# Redesigning a minibinder against a Thermoprotei MGMT family protein

The target was an MGMT family protein from Thermoprotei.

Target sequence: MAEIIYALVQLIPLGFVTTYGEIAKVLGLSPRYVGKVLSTNRKPIVIPCHRVIMSNRDIGSYTINERKSRYFKRRLLELENVKFTSKGKVSKECIIKLFDVFGG

Starting binder sequence: MEFDEEEEDEEDLEREFEKFLKEYKKYLKQLNPEQYEKIYEELKKDFEEFKKKNKNKKAIKFVEKFLEYYYKIYIS

Structure prediction before any mutation:
């Protein structure tokens, strides 16, 4: 199950994000489990777990080498030209709704 | 406890981020249609292993559609 979560994340295009809830919905999992799997990612260069955010468009926390940093996650997203609102939320146009795109 | 690691780690954490960011930028610069195709083939391999081990037909169908979309956008 973890392998398919990592594979799905690798399909998220540069410049876009999705949410833990969207991944959980399409795979039939809980968002908490998805978050756990992504936090244990051992290949962060290739598997872009930073492209998965919270459903309220808050970037949430990011783990690399067992260290958590919202700041680093934000830097990675900005490097990829992901847009933020003045309130620090990811802009809606950068968020892929997996179910809407591929559910029908 | 977390502070003990974070206090000395603020400079270490920033250094770790800059090192990762440097490697990540190199990775992104190397991405081209050929590299996207290599990534796609590795994902297909992982998907085939998933299909052997997983009974969730909805998830399998979803991943198949997403792989087709990825190929269409980035490779074809």
């Amino acid at each position: 199950m973890a392998e398919i979560i990592y594979a799905l994340v690798q399909l998220i295009p540069l410049g876009f994000v999705t949410t833990y809830g969207e991944i959980a919905k399409v795979l039939g999992l809980s968002p908490r489990y998805v978050g756990k799997v992504l936090s244990t990612n051992r290949k962060p260069i290739v598997i872009p777990c930073h492209r998965v955010i919270m459903s309220n468009r808050d970037i949430g926390s990011y783990t690399i080498n067992e260290r958590k940093s919202r700041y680093f996650k934000r830097r990675l997203l900005e490097l990829e030209n992901v847009k933020f609102t003045s309130k620090g939320k990811v802009s809606k146009e950068c968020i892929i709704k997996l179910f809407d795109v591929f559910g029908g | 406890m977390e502070f003990d690691e974070e206090e000395e780690d603020e400079e270490d954490l920033e250094r770790e981020f800059e090192k990762f960011l440097k490697e990540y930028k190199k990775y992104l610069k190397q991405l081209n249609p050929e590299q996207y195709e290599k990534i796609y083939e590795e994902l297909k391999k992982d998907f085939e292993e998933f299909k052997k081990k997983n009974k969730n037909k909805k998830a399998i169908k979803f991943v198949e559609k997403f792989l087709e979309y990825y190929y269409k956008i980035y490779i074809s």

All structures and binding outcomes here were predicted by computation, and none was measured in an experiment.

## Variant 1: Leu28Phe

Leu28, in the binder's first helix, only grazed target Leu14 and Leu79. Following Leu28Phe, predicted affinity decreased relative to the starting sequence, which remained the working design. The variant could not be placed reliably on the target, so any crowding by the larger ring was conjecture.

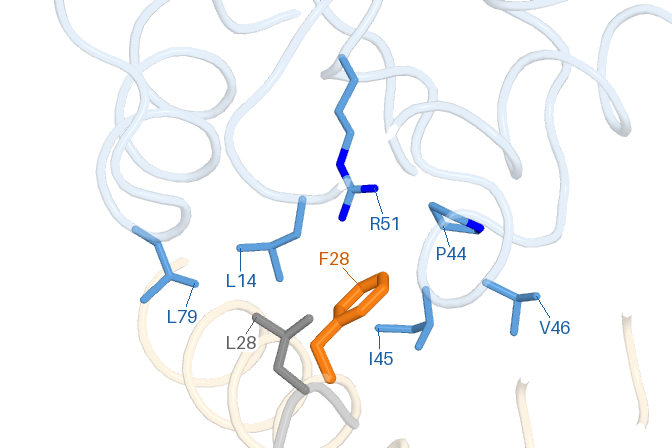
Leu28Phe overlaid on the earlier pose, with the old side chain in gray, the new one in orange and target residues, including Leu14 and Leu79, in blue. Each close-up shows one of several predicted models, with close polar atoms joined by dashes; some don't hold up in repeat predictions, and the text doesn't count them.

## Variant 2: Phe47His

Phe47, in the second helix, rested against target Ile4. Given Phe47His, binding was expected to diminish, and the change was dropped. No dependable bound structure emerged, but a polar ring may have been a poorer partner for the hydrocarbon side chain of isoleucine.

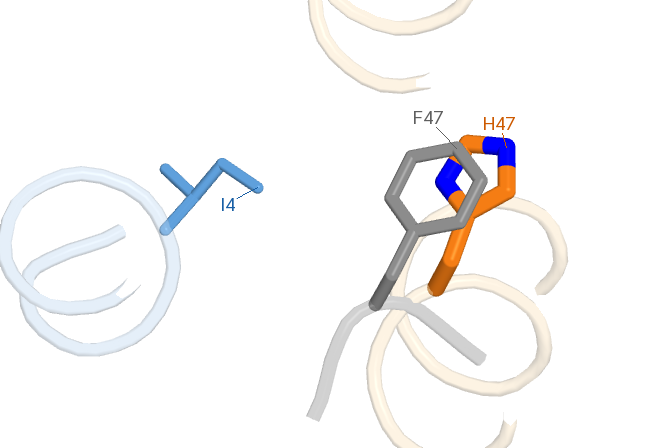
Phe47His overlaid on the earlier pose, beside target Ile4.

## Variant 3: Asp12Glu

Asp12Glu lengthened an acidic side chain in the first helix that had made only glancing contact with target Arg67. The result was poorer predicted binding, so Asp12 stayed. With the charge preserved and the variant's placement uncertain, the contacts offered no explanation.

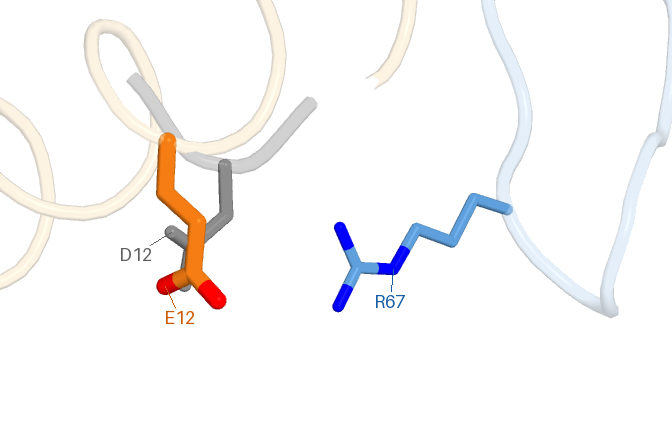
Asp12Glu overlaid on the earlier pose, beside target Arg67.

## Variant 4: Glu16Ala

Glu16, in the first helix, formed a hydrogen bond with target Asn65. Predicted binding by the Glu16Ala variant trailed that of the working design, and it was set aside. Its binding mode was unresolved, although alanine's methyl group cannot accept a hydrogen bond, which plausibly accounted for the loss.

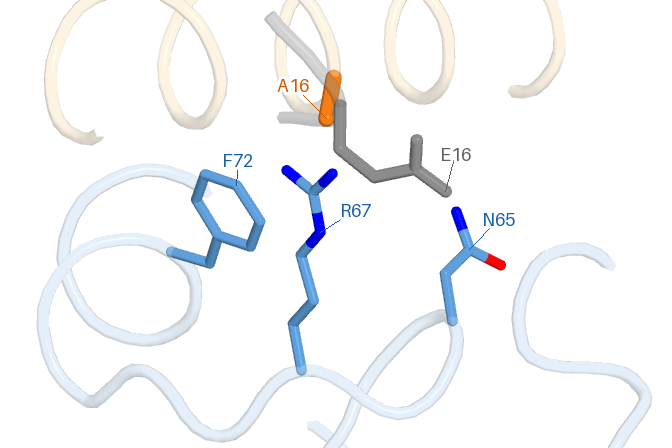
Glu16Ala with target Asn65, Arg67 and Phe72.

## Variant 5: Phe20Met

Phe20, in the first helix, sat among target Pro44, Ile45, Ile64, Phe72 and Leu76. The Phe20Met variant was predicted to lose affinity and was not kept. It yielded no trustworthy complex, but a flexible chain may have filled this largely hydrophobic site less well than a flat, rigid ring.

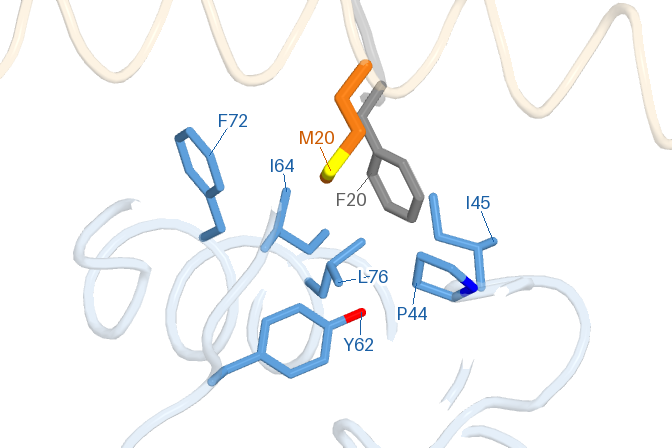
Phe20Met with target Pro44, Ile45, Tyr62, Ile64, Phe72 and Leu76.

## Variant 6: Tyr74His

Tyr74, in the third helix, lay against target Pro13. Computed affinity fell after Tyr74His, leaving the working design as it was. The new contacts could not be established. Aromatic rings often stack well on proline, and the smaller histidine perhaps offered less surface for this.

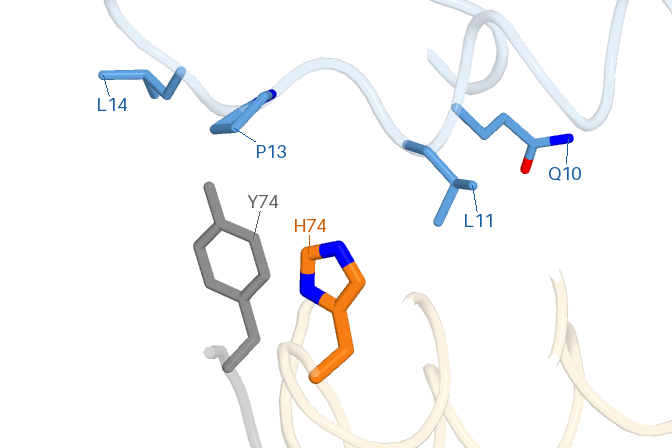
Tyr74His with target Gln10, Leu11, Pro13 and Leu14.

## Variant 7: Phe20Leu and Tyr74His

Phe20Leu removed the first-helix ring near target Ile45 and Phe72, while Tyr74His again altered the third-helix partner of target Pro13. Weaker binding was expected for the pair, and neither change was adopted. No reliable arrangement was found. Because Tyr74His had already been unfavorable alone, the effect of leucine could not be separated out.

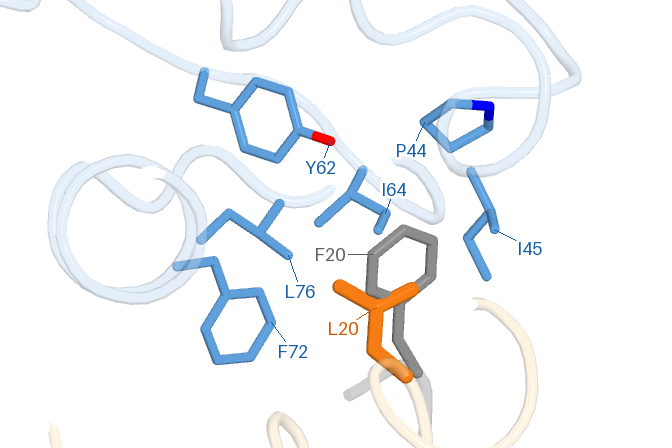
Phe20Leu with target Pro44, Ile45, Ile64, Phe72 and Leu76.

## Variant 8: Asp9Gln

Asp9Gln neutralized a first-helix side chain that just brushed target Arg67. It made essentially no difference to predicted complex formation, and Asp9 was retained. Glutamine brushed the same arginine, suggesting that charge mattered little at this fringe position. Elsewhere, binder Tyr24 gained a hydrogen bond to target His50 without evident benefit.

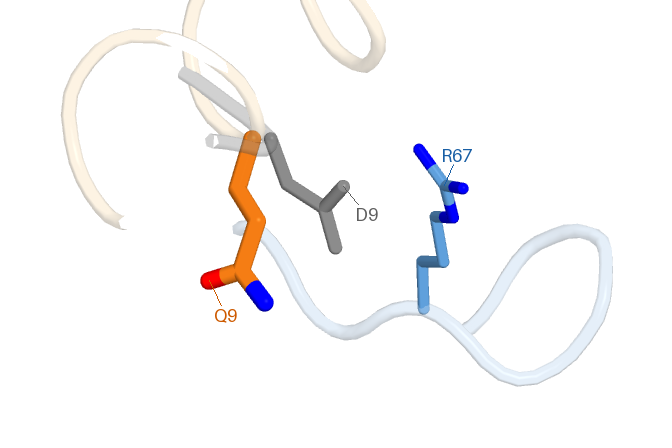
Asp9Gln with target Arg67.

## Variant 9: Lys65Asn and Tyr69Phe

Lys65Asn and Tyr69Phe both lay in the third helix, where the lysine had scarcely reached target Phe102 and the tyrosine had leaned on it. The net result was improved predicted binding, and this variant became the working design.

Asn65 contacted target Phe102 and hydrogen-bonded to its backbone, while Phe69 touched both Phe102 and Pro13 of the target. The bond from binder Tyr24 to target His50 also appeared again. A short amide may have suited the backbone, and a ring without a hydroxyl the nonpolar surface, but neither change could be credited alone.

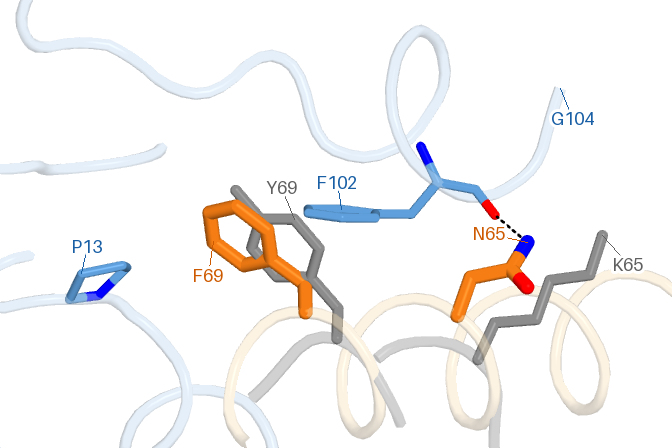
Lys65Asn and Tyr69Phe with target Pro13, Phe102 and Gly104.

## Variant 10: Glu18Gln

Glu18, in the first helix, formed a salt bridge with target Arg75. Modelled binding by the Glu18Gln variant fell far behind that of the working design, and it was discarded.

Gln18 hardly engaged the arginine. Binder Tyr24 lost its bond to target His50, and binder Phe47 lost touch with target Ala7 and Leu11. Since glutamine is close to glutamate in size, the missing negative charge was the likely cause.

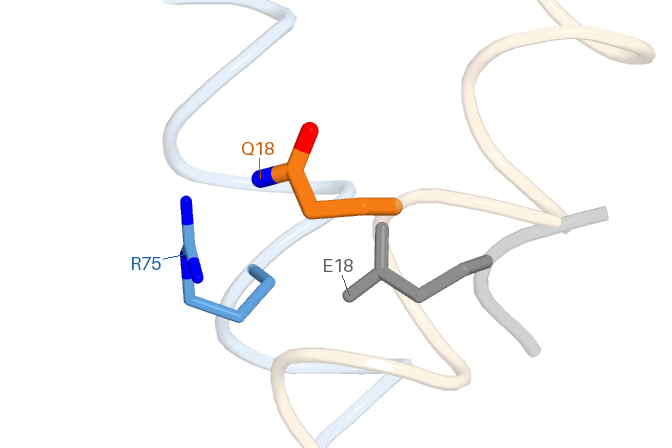
Glu18Gln with target Arg75.

## Variant 11: Leu43Arg

Leu43, in the second helix, lay across target Ala7, Gln10 and Leu11. The Leu43Arg variant was predicted to gain affinity and was carried forward.

Arg43 kept those contacts and added a hydrogen bond to target Gln10. Its hydrocarbon stem probably stood in for leucine while its charged tip engaged the amide. Nearby, binder Asp46 came against target Ala7, and binder Phe50 against target Leu27.

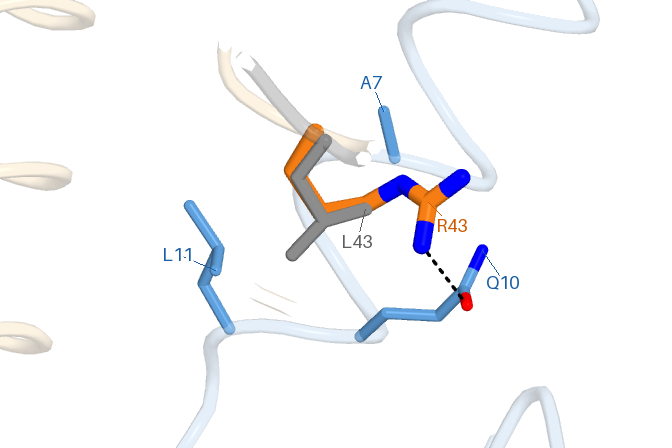
Leu43Arg with target Ala7, Gln10 and Leu11.

## Variant 12: Phe20His

In the working design, Phe20 of the first helix touched target Pro44, Ile45 and Leu76. Predicted affinity increased following Phe20His, and the change was kept.

His20 met target Pro44, Ile45, Ile64 and Phe72 and hydrogen-bonded to target Tyr62, while binder Phe17 picked up target Ser69. Unlike the methionine and leucine tried in the starting design, histidine preserved a flat ring. The site seemed to favor that shape while also accommodating a polar group.

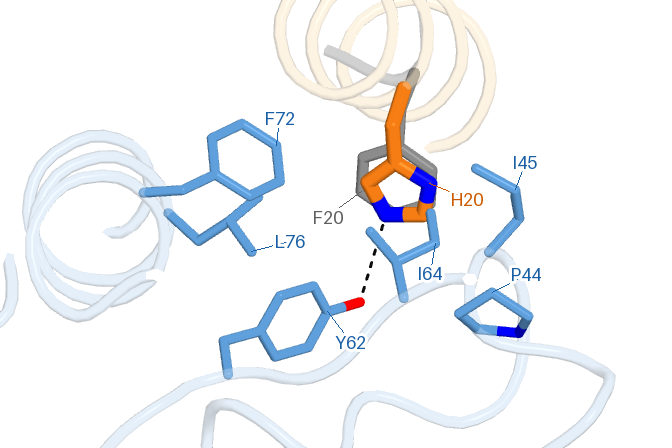
Phe20His with target Pro44, Ile45, Tyr62, Ile64 and Phe72.

## Variant 13: Phe17Ala

Phe17, in the first helix, spanned target Ile64, Arg67, Ser69 and Phe72. With Phe17Ala, binding was expected to weaken, so phenylalanine stayed. Alanine reached only target Phe72, and binder His20 lost its bond to target Tyr62. The large ring probably both covered target surface and helped to position the histidine.

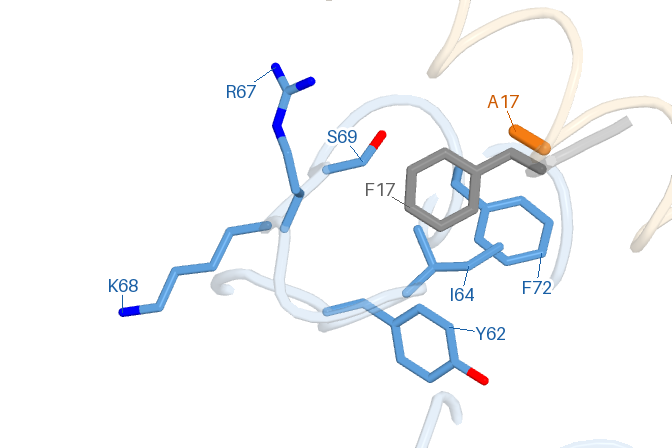
Phe17Ala with target Tyr62, Ile64, Arg67, Ser69 and Phe72.

## Variant 14: Lys61Val

Lys61Val replaced a third-helix lysine that touched Gly104, the last residue of the target sequence. It had little consequence for modelled complex formation, and the working design kept Lys61. Valine made the same contact, suggesting that neither length nor positive charge was important here.

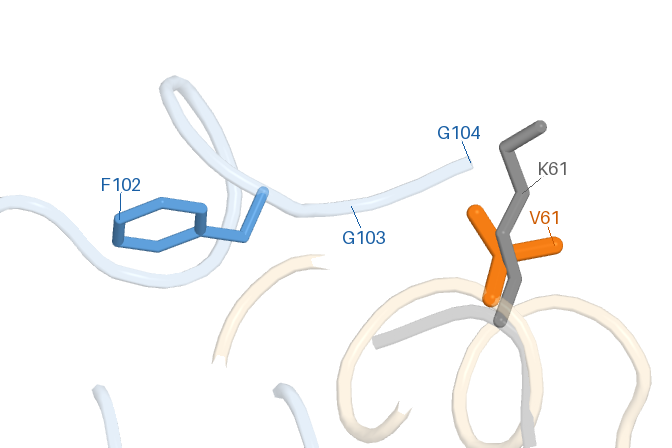
Lys61Val with target Phe102, Gly103 and Gly104.

## Variant 15: Val63Phe

Val63, in the third helix, had no consistent contact with the target in the working design. The verdict on Val63Phe was improved predicted binding, and the change was adopted.

Phe63 reached target Ile4, Leu8, Leu11 and Leu27, apparently covering a hydrophobic patch for which valine was too short. Binder Phe47 meanwhile lost its contacts with target Ile4, Ala7 and Leu11, so the new ring may have taken over part of its role.

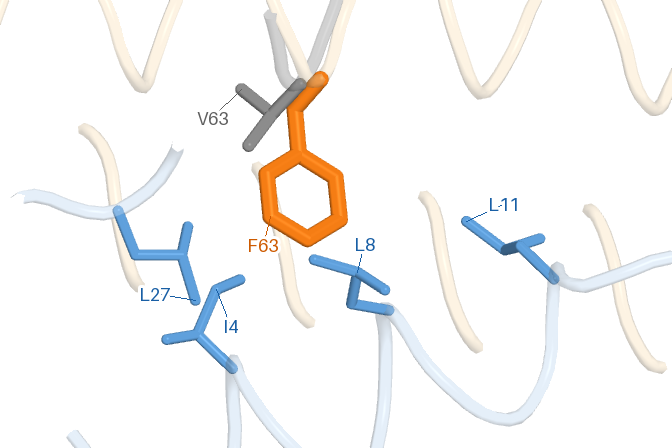
Val63Phe with target Ile4, Leu8, Leu11 and Leu27.

## Variant 16: Leu13Lys and Phe69Asp

Leu13Lys altered a first-helix contact with target Arg67, and Phe69Asp replaced the third-helix ring lying on target Pro13 and Phe102. Predicted binding trailed that of the working design by a wide margin, and both changes were dropped.

Lys13 still touched target Arg67 and bonded to the backbone of target Lys68, while binder Glu16 gained a salt bridge to that arginine. Asp69, however, found no lasting partner, and target Phe102 lost its bond to binder Asn65 and its contact with binder Phe66. A charge facing nonpolar surface was a plausible cause, although neither change was tested alone.

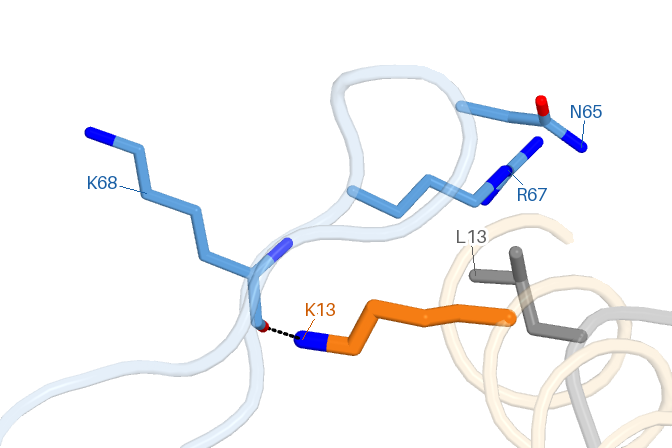
Leu13Lys with target Asn65, Arg67 and Lys68.

## Variant 17: Phe66Met

Phe66, in the third helix, nestled among target Leu8, Leu11, Ile12, Leu98 and Phe102. The Phe66Met variant was predicted to lose affinity and was not retained.

Methionine exchanged target Phe102 for Ile96, and binder Asn65 lost its backbone hydrogen bond. Binder Ala59 and Phe63 also parted from target Leu27. Hydrophobicity alone seemed insufficient, perhaps because the ring helped hold target Phe102 in place.

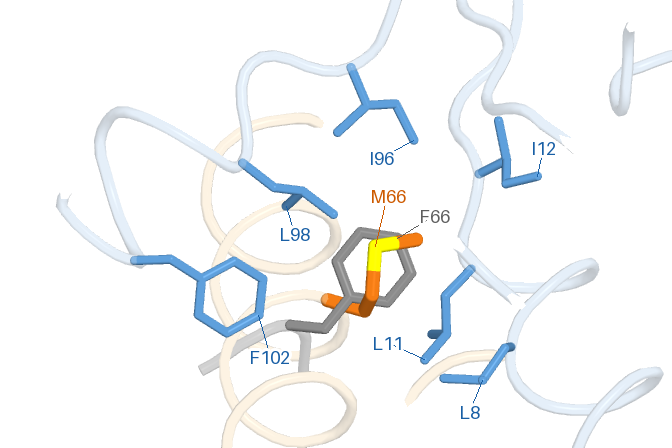
Phe66Met with target Leu8, Leu11, Ile12, Ile96, Leu98 and Phe102.

## Variant 18: Asp46Gly

Asp46, in the second helix, rested on target Ala7. Computed affinity decreased sharply following Asp46Gly, so aspartate remained.

Gly46 only skimmed target Ile4, and the contacts of binder Ala59 with target Leu27 and binder Ile73 with target Pro13 disappeared. These losses seemed small for so large an effect. Glycine favors helices poorly and may have loosened the binder's fold.

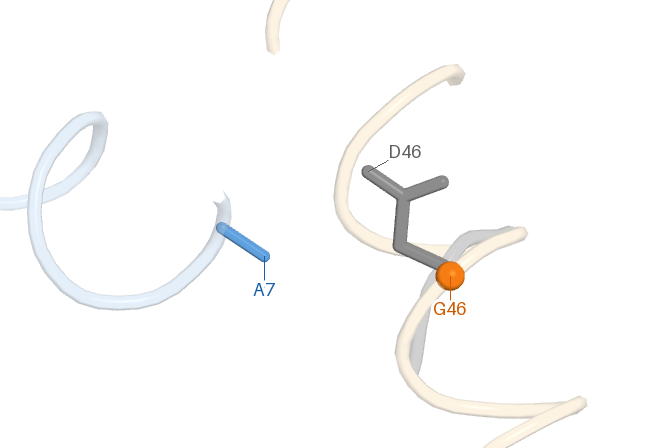
Asp46Gly with target Ala7.

## Variant 19: Tyr24Met and Phe62Ile

Tyr24Met replaced a first-helix residue that touched target Ile45, Leu76 and Leu79 and hydrogen-bonded to target His50, Arg51 and Glu80. Phe62Ile replaced a third-helix ring set among target Leu8, Val26, Leu98 and Phe102. Given both, binding was expected to be greatly diminished, and neither was kept.

Met24 retained only target Ile45 and Leu79, with no hydrogen bonds, and Ile62 only target Val26. The binder also shifted on the target. Both anchors were probably weakened, although their shares of the loss could not be separated.

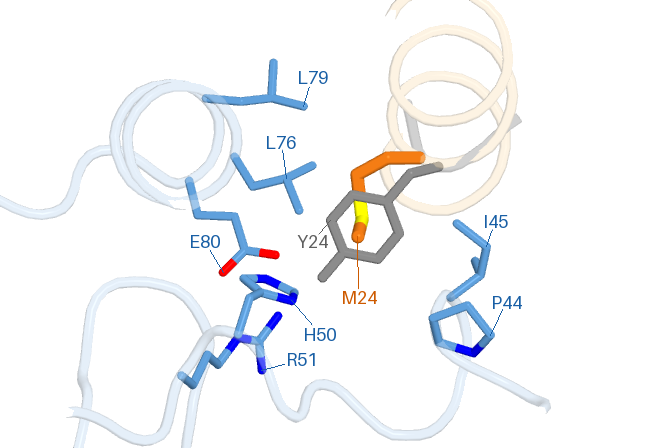
Tyr24Met with target Ile45, His50, Arg51, Leu76, Leu79 and Glu80.

## The resulting design

The best design overall was variant 15, which combined Phe20His, Leu43Arg, Val63Phe, Lys65Asn and Tyr69Phe. It was predicted to bind far better than the starting design, and its interface was modelled with confidence.

Final sequence: MEFDEEEEDEEDLEREFEKHLKEYKKYLKQLNPEQYEKIYEERKKDFEEFKKKNKNKKAIKFFENFLEFYYKIYIS

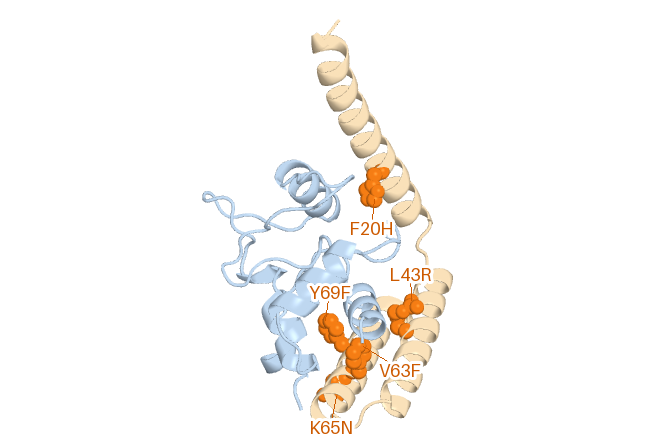
The whole final complex, with the target in pale blue, the binder in pale orange and side chains that differ from the start as orange spheres.

## What this target wants from a binder

Along the binder's first helix, the predictions favored a hydrogen-bond acceptor at position 16, a large ring at 17 and a negative charge at 18, facing target Arg75. Position 20 preferred a flat ring, with histidine the best tried, although its bond to target Tyr62 was absent from the final model. Tyr24 joined nonpolar contact with hydrogen bonding, but was never changed alone.

In the second helix, the predictions favored arginine at 43, with its nonpolar stem and a tip able to bond to target Gln10. In the third, they favored aromatic rings at 63 and 66 against the hydrophobic surface around target Leu8 and Leu11, and tyrosine at 74 beside target Pro13. Support for binder Phe62, Asn65 and Phe69 around target Phe102 came from their contacts and from paired changes.

The predictions argued against neutralizing Glu18, placing glycine at 46, trading interface rings for small or flexible side chains and, less certainly, putting a charge at 69. Leu28Phe, Phe47His and Asp12Glu were also disfavored in the starting design. Added bulk or polarity tended to be rewarded where it reached a suitable partner on the target while preserving nonpolar contact.